Designing a nanobody against an actinomycete cupin

The target is a cupin from Actinomycetes, a member of a protein family known for its small beta-barrel fold. The site spans several strands and their adjoining loops, with hydrophobic side chains flanked by charged and polar ones.

Target sequence: MIEDALSVTPVTPAGEVTVVAASFGELVEAHPGQPGRVASSRVLKADGVRLVHLAFDDGQQLTEHTAPVPILLQCVTGRFTIEVAERRIELAPGGIVHLTRRLPHAVTAHGESRLLITLLDSADWD

Starting nanobody (VHH) sequence: QVQLVESGGGLVQAGGSLRLSCAASGFTSSIKQSGWYRQAPGKEREFVAAIETIGEFTYYADSVKGRFTISRDNAKNTVYLQMNSLKPEDTAVYYCAVVLSDGSGPDAPPDYWGQGTQVTVSS

Modelled complex:
Amino acid sequence: MIEDALSVTPVTPAGEVTVVAASFGELVEAHPGQPGRVASSRVLKADGVRLVHLAFDDGQQLTEHTAPVPILLQCVTGRFTIEVAERRIELAPGGIVHLTRRLPHAVTAHGESRLLITLLDSADWD
Amino acid sequence: QVQLVESGGGLVQAGGSLRLSCAASGFTSSIKQSGWYRQAPGKEREFVAAIETIGEFTYYADSVKGRFTISRDNAKNTVYLQMNSLKPEDTAVYYCAVVLSDGSGPDAPPDYWGQGTQVTVSS
């Protein structure tokens, strides 16, 4: 069933506000990692945007992949290497990179690390 | 009962296209990743493509990049593999597979497999 346990993510109604987290510390605490895997959590679904939190153990990676929409990658804790468009980009906490739609990239964690991904779901661009 | 049902396999000439479908039902845990693997005669099963449920990130084996596209229909809980520019080397049994959010780690095989569908690409 398509509507099983995967379907429940908060949606912010028009004219309302959702606090995803009051700080990066609270975000990290609310979404613990899982040993032996990159743990992903949907932390917001709203008009035009989704937020996904990823928890990595040292040396874990997302091998080369694409996202269907433009994304922001933000390092919350730890450190990441982002390989994209024949470049290597190093992100430390607070670092942000913007990737255009369907740009192939890989993400490698150095130490226990946390990544926030903002997916920019825009109907106005289509 | 958990089921993964593949369809869309068949015989096609080189350069042609096929679209595989995998319908998933009966899962009680969240699906983290859905994907396609293939096994040619005399070879080990190999990764082809995957799509993550959260974020819809897609992954491809080097051998199929630019030719194959994985996609997902959330309303139908179905994953597709569009295979273009098919080569004889793509001949294999193609398996749908899922990884659950509370299942095996990233270094382990998928948690559930379909029965497979034969794709044969002739010269």
């Amino acid at each position: 069933m398509i509507e099983d346990a995967l379907s429940v993510t908060p949606v912010t109604p028009a004219g309302e506000v959702t606090v995803v987290a009051a700080s990066f510390g609270e975000l990290v605490e609310a979404h613990p990692g899982q040993p032996g895997r990159v743990a992903s959590s949907r932390v917001l679904k709203a008009d035009g945007v989704r937020l996904v939190h990823l928890a990595f153990d040292d040396g874990q990676q997302l091998t080369e992949h694409t996202a269907p929409v433009p994304i922001l990658l933000q390092c919350v804790t730890g450190r990441f290497t982002i390989e994209v468009a024949e470049r290597r980009i190093e992100l430390a906490p607070g670092g942000i990179v913007h990737l255009t739609r369907r740009l192939p990239h890989a993400v490698t964690a150095h130490g226990e690390s946390r990544l926030l991904i903002t997916l920019l779901d825009s109907a106005d661009w289509d | 009962q958990v089921q993964l049902v593949e369809s869309g396999g068949g015989l096609v000439q080189a350069g042609g296209s096929l679209r595989l479908s995998c319908a998933a039902s009966g899962f009680t845990s969240s699906i983290k990743q859905s994907g396609w693997y293939r096994q040619a005669p005399g070879k080990e099963r190999e990764f082809v493509a995957a799509i993550e449920t959260i974020g819809e990130f897609t992954y491809y084996a080097d051998s199929v990049k630019g030719r194959f596209t994985i996609s997902r229909d959330n309303a139908k809980n179905t994953v597709y593999l569009q295979m273009n520019s098919l080569k004889p080397e793509d001949t294999a049994v193609y398996y749908c597979a899922v990884v659950l959010s509370d299942g095996s780690g990233p270094d382990a095989p998928p948690d559930y497999w379909g029965q497979g569908t034969q794709v044969t690409v002739s010269s």

Every structure and every verdict on binding here comes from computation, with no experiment behind it. Residues are numbered sequentially along each chain, without an antibody numbering scheme.

At the start, the binder's CDR2 loop supplies most of the interface. Its Ile54 rests against target Ser41, Arg42 and Val52, its Glu56 pairs with target Arg50, and its Phe57, Thr58 and Tyr59 lie along target His65 to Ala67. Each design makes replacements in the baseline, the best design so far, and is judged against it.

1. What does I31S+F57Y do, shortening a CDR1 side chain and adding a hydroxyl in CDR2? It comes out far behind in the prediction. Binder Ile31 only grazes target Leu6, whereas Phe57 nestles against target His65, Ala67 and Ile117. The new design cannot be placed reliably. A hydroxyl may be unwelcome in that largely nonpolar spot, though either replacement could contribute.

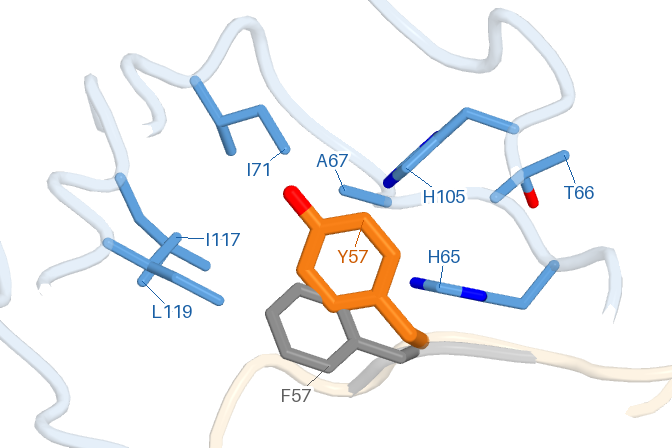
F57Y is laid onto the earlier pose, with the old side chain gray, the new one orange, and target residues including His65, Ala67 and Ile117 blue. In every panel, a dashed line is a polar contact in that particular model; the description keeps to bonds found in a majority of the models.

2. How does proline fare in CDR2, with F57P alone? This design is a much poorer predicted binder, and no dependable pose emerges. Proline removes the aromatic surface facing target His65, Ala67 and Ile117. It also constrains the backbone, which might disturb the hydrogen bonds between neighbouring binder Thr58 and target Thr66.

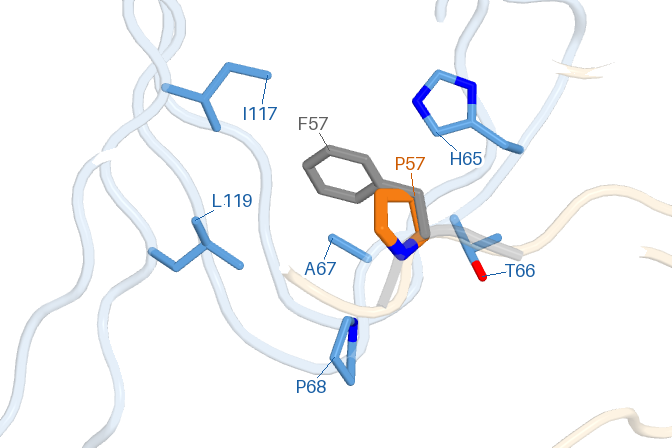
F57P is overlaid on the earlier pose beside target His65, Thr66, Ala67 and Ile117.

3. What if E52M+F57K removes a negative charge from CDR2 and adds a positive one? Affinity is expected to fall sharply. Binder Glu52 has no steady partner to lose, but lysine puts a charge where Phe57 meets target Ala67 and Ile117. That seems the likelier cause, although the replacements come together and the new pose is uncertain.

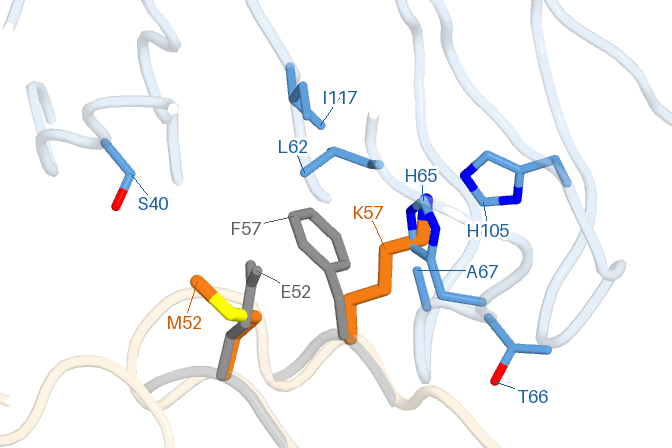
E52M+F57K is shown on the earlier pose among target Ser40, Leu62, His65 and Ile117.

4. What happens when G55V gives a CDR2 glycine a branched side chain? The prediction is about level, and the baseline stays. Binder Gly55 brushes target Arg50, Pro68 and Leu119, while valine reaches target Ile117. The pose shifts, and binder Phe57 also meets target Leu62 and Ile71. These contacts do not explain why no benefit follows.

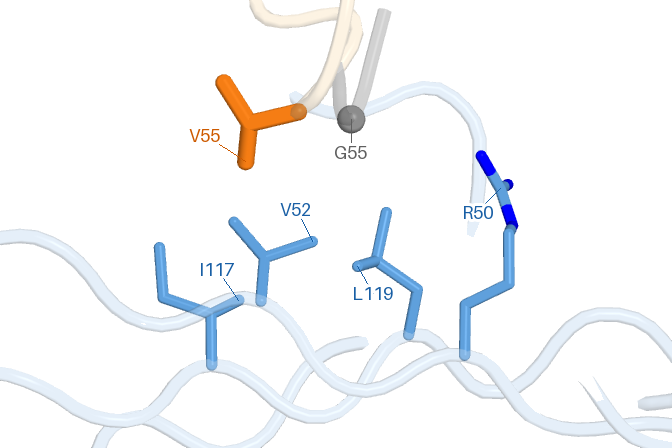
G55V appears with target Arg50, Val52, Ile117 and Leu119.

5. Where does F27L+I54V land, with smaller hydrophobic residues in CDR1 and CDR2? It comes out behind in the prediction, without a trustworthy pose. Binder Phe27 has no lasting target contact, while Ile54 lies against target Ser41, Arg42 and Val52. Valine may be too short to cover that patch, though an effect of Leu27 on loop shape remains possible.

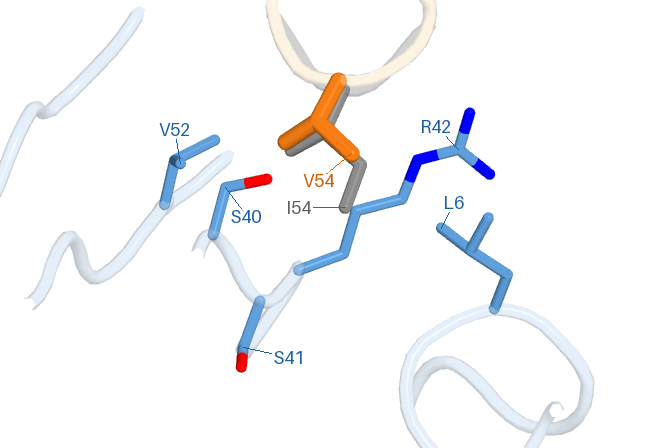
I54V is drawn near target Ser40, Ser41, Arg42 and Val52.

6. And a small polar side chain in CDR2, through G55S? Predicted binding is essentially unchanged, so glycine stays. Like glycine, serine only skims the target, here at Arg50, Val52 and Leu119. Binder Phe57 gains contact with target Leu62 and Ile71, but binder Asp62 approaches the likewise negative target Glu64. The two effects may cancel.

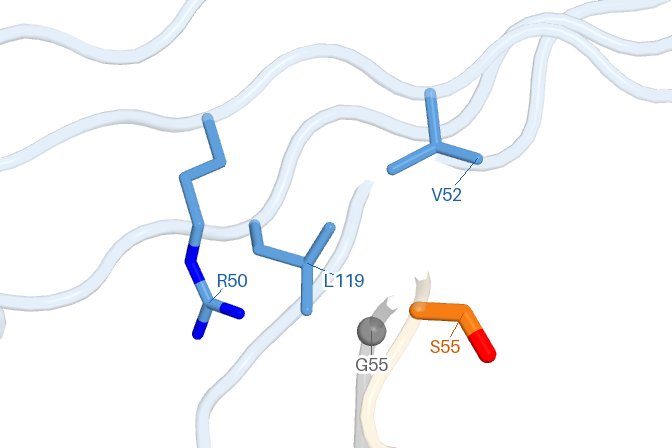
G55S sits alongside target Arg50, Val52 and Leu119.

7. What comes of F57I, which trades an aromatic ring for a branched aliphatic group? It is expected to reduce affinity greatly. The fit of binder Phe57 against target His65, Ala67 and Ile117 gives way to an uncertain placement. Since isoleucine is also hydrophobic, the ring's size and flat shape probably matter, perhaps for lying against the histidine.

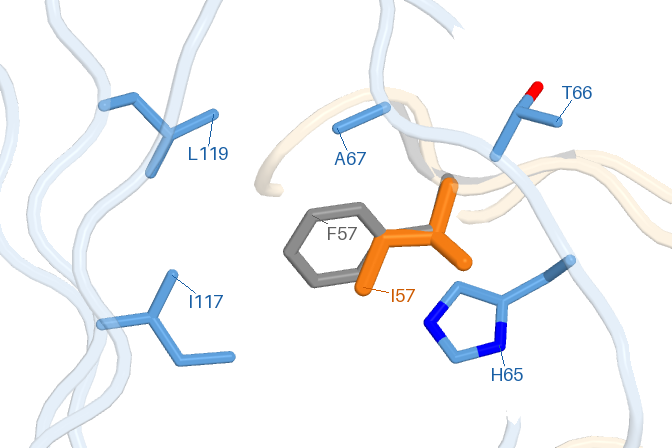
F57I is superimposed on the earlier pose near target His65, Ala67 and Ile117.

8. How does CDR3 respond to S104G+P106Y? The design is a poorer predicted binder. Binder Ser104 has only glancing contact with target Arg37, and Pro106 has no steady partner, so lost contacts hardly explain the result or the unsettled pose. Adding glycine while removing proline may make the loop too flexible.

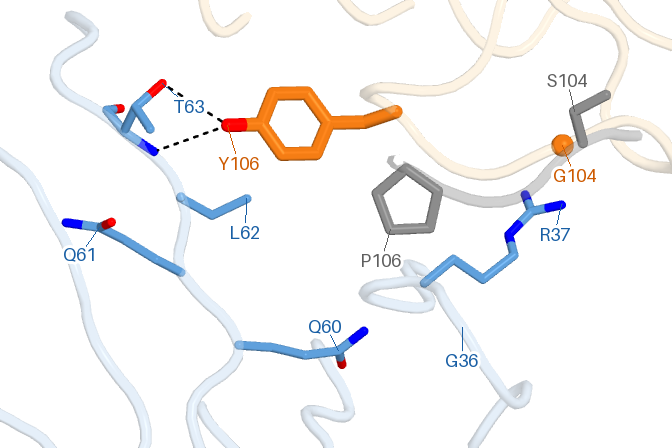
S104G+P106Y is pictured with target Arg37, Gln61, Leu62 and Thr63.

9. What follows from S30G+Y59N, in CDR1 and CDR2? The pair falls far behind in the prediction and yields no reliable complex. In the baseline, binder Ser30 touches target Leu6 and binder Tyr59 leans on target His65. Asparagine cannot offer the same broad ring, a plausible cause of the loss, but the glycine may share the blame.

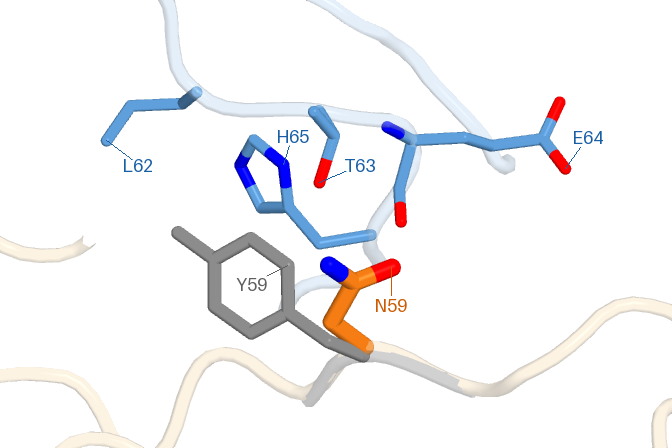
Y59N is set on the earlier pose beside target Leu62, Thr63, Glu64 and His65.

10. What is the effect of D102N, which turns a CDR3 acid into its neutral amide? This is a far better predicted binder and becomes the baseline. Binder Asp102 merely brushes target Arg37. In a shifted pose, Asn102 lies against target Gln34, hydrogen-bonds to it through the binder backbone, and also bonds to the backbone of target Ser40. Binder Ser101 gains a hydrogen bond to target Arg37, and binder Ser104 settles against target Val38 and Leu62. An amide can donate hydrogen bonds where a carboxylate cannot, which may let the loop dock along this strand.

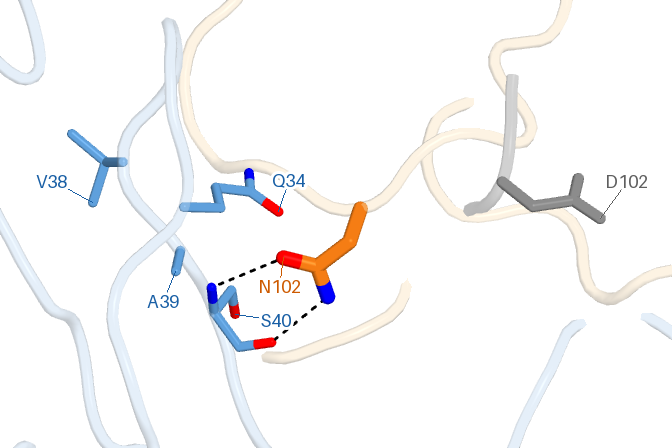
D102N is shown with the old binder laid onto the new pose, near target Gln34, Val38, Ala39 and Ser40.

11. With Asn102 in place, what does Y59T do in CDR2? It is expected to reduce affinity severely. Binder Tyr59 now rests on target Thr63 and His65, whereas the threonine design finds no convincing placement. Threonine keeps a hydroxyl but lacks the ring and its reach. Made alone, this replacement supports the suspicion raised by Y59N that aromatic bulk matters here.

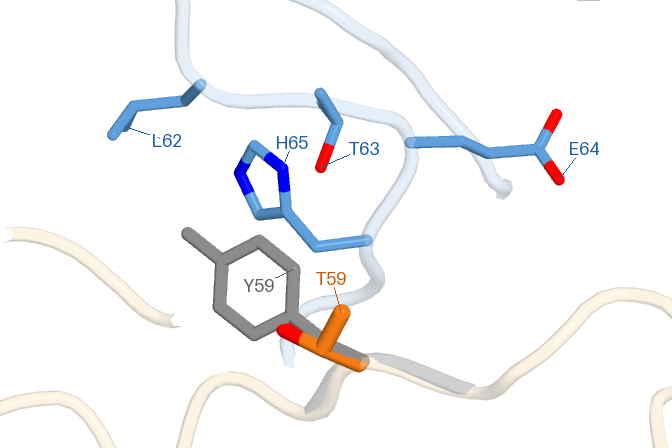
Y59T is overlaid on the earlier pose by target Leu62, Thr63, Glu64 and His65.

12. What about a negative charge in CDR1, from S30E? It comes out ahead in the prediction and is carried forward. Binder Ser30 sits against target Asp4 in the baseline, while the longer glutamate forms a salt bridge with target Arg42. Binder Ile54 also picks up target Ser40. These gains apparently outweigh the repulsion expected from nearby target Glu3.

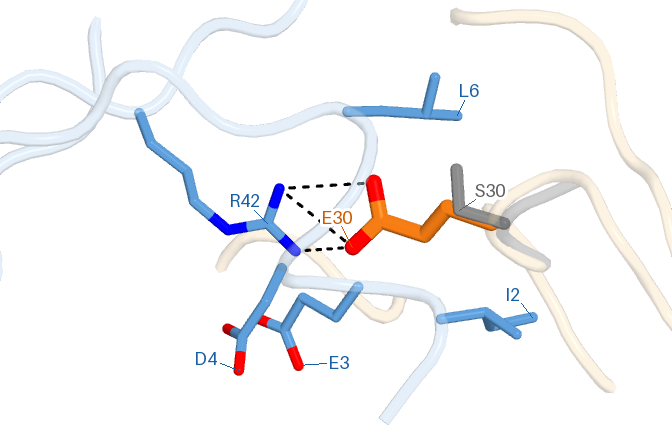
S30E appears among target Glu3, Asp4, Leu6 and Arg42.

13. How do large aromatic residues in CDR2 and CDR3 fare, in E56W+G103Y? The result is a much poorer predicted binder whose position on the target is unclear. Binder Glu56 lies against target Pro68 and makes a salt bridge with target Arg50, which tryptophan cannot form. Binder Gly103 bonds through its backbone to target Arg37 and may have little room for a ring. Either replacement could be responsible.

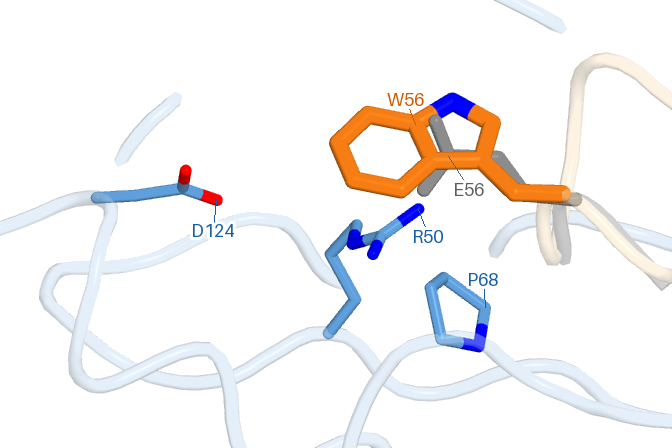
E56W is drawn with target Arg50, Pro68 and Asp124.

14. What happens with I54L+S104V, which moves a branch point in CDR2 and makes a CDR3 position nonpolar? The pair is expected to enhance affinity, and both replacements join the baseline. Binder Leu54 keeps isoleucine's contacts with target Ser40, Arg42 and Val52, adding Ser41 and a backbone hydrogen bond to Arg50. Binder Val104 keeps serine's backbone pairing with target Val38 and its packing there and at Leu62, and also reaches Ser40. Elsewhere, binder Phe57 gains target Leu119, binder Tyr59 gains target Leu62, and binder Asn102 now bonds to target Ser40 backbone to backbone. A closer fit seems to outweigh binder Gly103 and Ala108 letting go of target Arg37, but neither replacement can be credited alone.

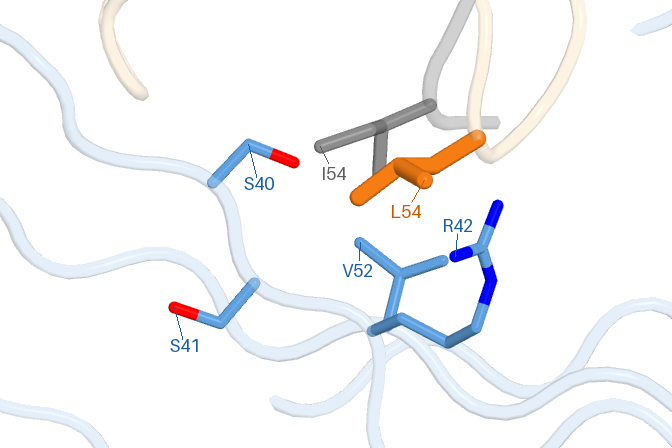
I54L is seen beside target Ser40, Ser41, Arg42 and Val52.

15. Where does a long, positive side chain in CDR1 lead, with S29R? The prediction hardly moves, and the baseline is retained. Binder Ser29 has no persistent target contact, and arginine only grazes target Leu6. With no salt bridge formed, the new charge probably has little to contribute.

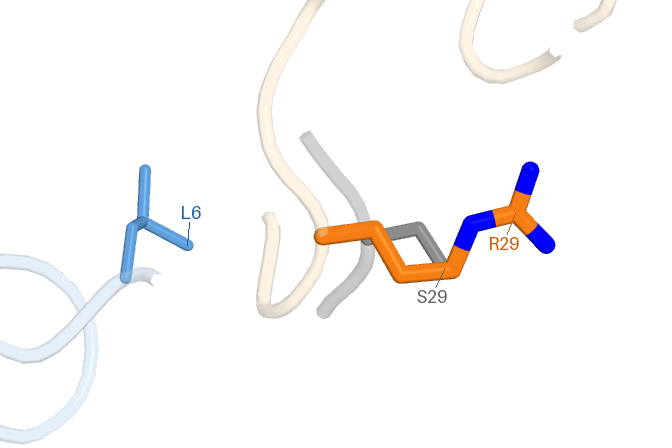
S29R is shown with target Leu6.

16. What does E52L+P106T bring to CDR2 and CDR3? It comes out far behind in the prediction. Locally little changes: binder position 52 loses a faint touch on target Ser40, and position 106 still skims target Thr63. However, binder Leu54 loses its packing against target Ser40, Ser41 and Val52, even as binder Glu56 gains a salt bridge to target Arg42. One or both original residues may help hold the loops in shape.

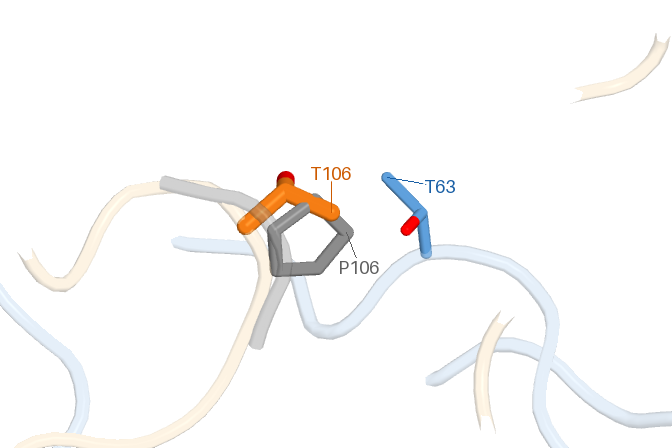
P106T is pictured next to target Thr63.

17. What if T53S removes a methyl group from CDR2? Predicted affinity stays about the same, and threonine is kept. Neither residue makes steady contact with the target, so the methyl appears to matter little, even directly beside binder Leu54.

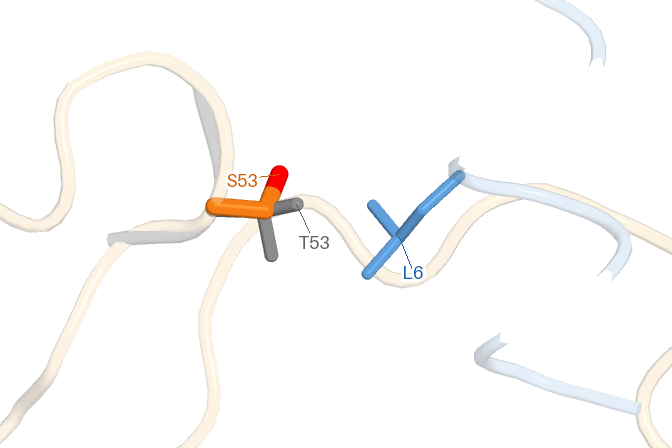
T53S is drawn together with target Leu6.

18. How does L54M+S101T fare, with a conservative replacement in each of CDR2 and CDR3? It is a poorer predicted binder and is not kept. Binder Thr101 preserves serine's hydrogen bond to target Arg37. Binder Met54 loses target Val52 while keeping leucine's other contacts. Leucine's branched tip may fill that patch better, though a cost from threonine cannot be excluded.

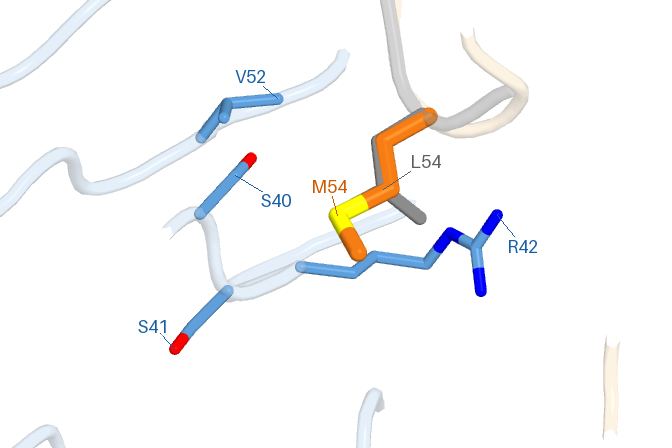
L54M appears against target Ser40, Ser41, Arg42 and Val52.

The best design overall is design 14, which carries S30E+I54L+D102N+S104V relative to the start. It is a far better predicted binder than the starting nanobody, and its interface is modelled with confidence.

Final sequence: QVQLVESGGGLVQAGGSLRLSCAASGFTSEIKQSGWYRQAPGKEREFVAAIETLGEFTYYADSVKGRFTISRDNAKNTVYLQMNSLKPEDTAVYYCAVVLSNGVGPDAPPDYWGQGTQVTVSS

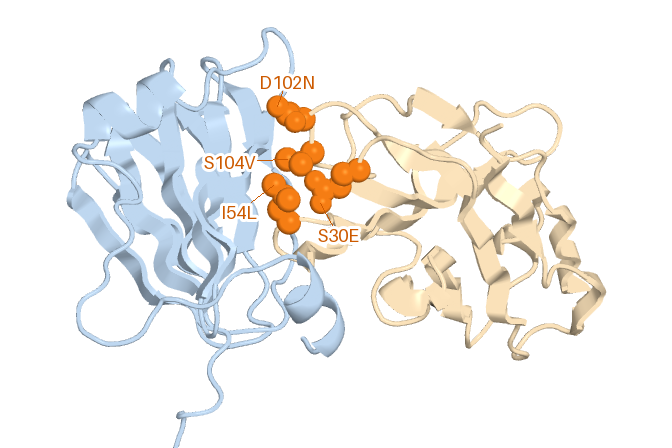
The whole final complex shows the target in pale blue and the binder in pale orange, with side chains that differ from the start as orange spheres.

What, then, does this target want from a binder? In CDR2, the predictions favor aromatic rings: Phe57 against target His65, Ala67, Ile117 and Leu119, and Tyr59 against target Leu62 and His65. Between them, binder Thr58 hydrogen-bonds to target Thr66. Binder position 54 seems to suit a branched hydrophobic side chain that reaches target Val52, with leucine favored, though only ever tried alongside another replacement.

In CDR3, the predictions favor neutral Asn102 over aspartate. It and Val104, which arrives together with Leu54, pair with the target backbone at Ser40 and Val38, while binder Ser101 bonds to target Arg37. Complementary charges complete the modelled interface: binder Glu30 with target Arg42, binder Glu56 with target Arg50, and the binder's framework Lys65 with target Glu64.

The predictions disfavor removing the ring at binder position 57 or 59, and they disfavor the design that puts bulky aromatics at 56 and 103. Binder Glu52 and Pro106 deserve caution despite their sparse contacts, since every paired design that alters one falls behind. The replacements tried at binder positions 29, 53 and 55 are tolerated but bring no predicted gain.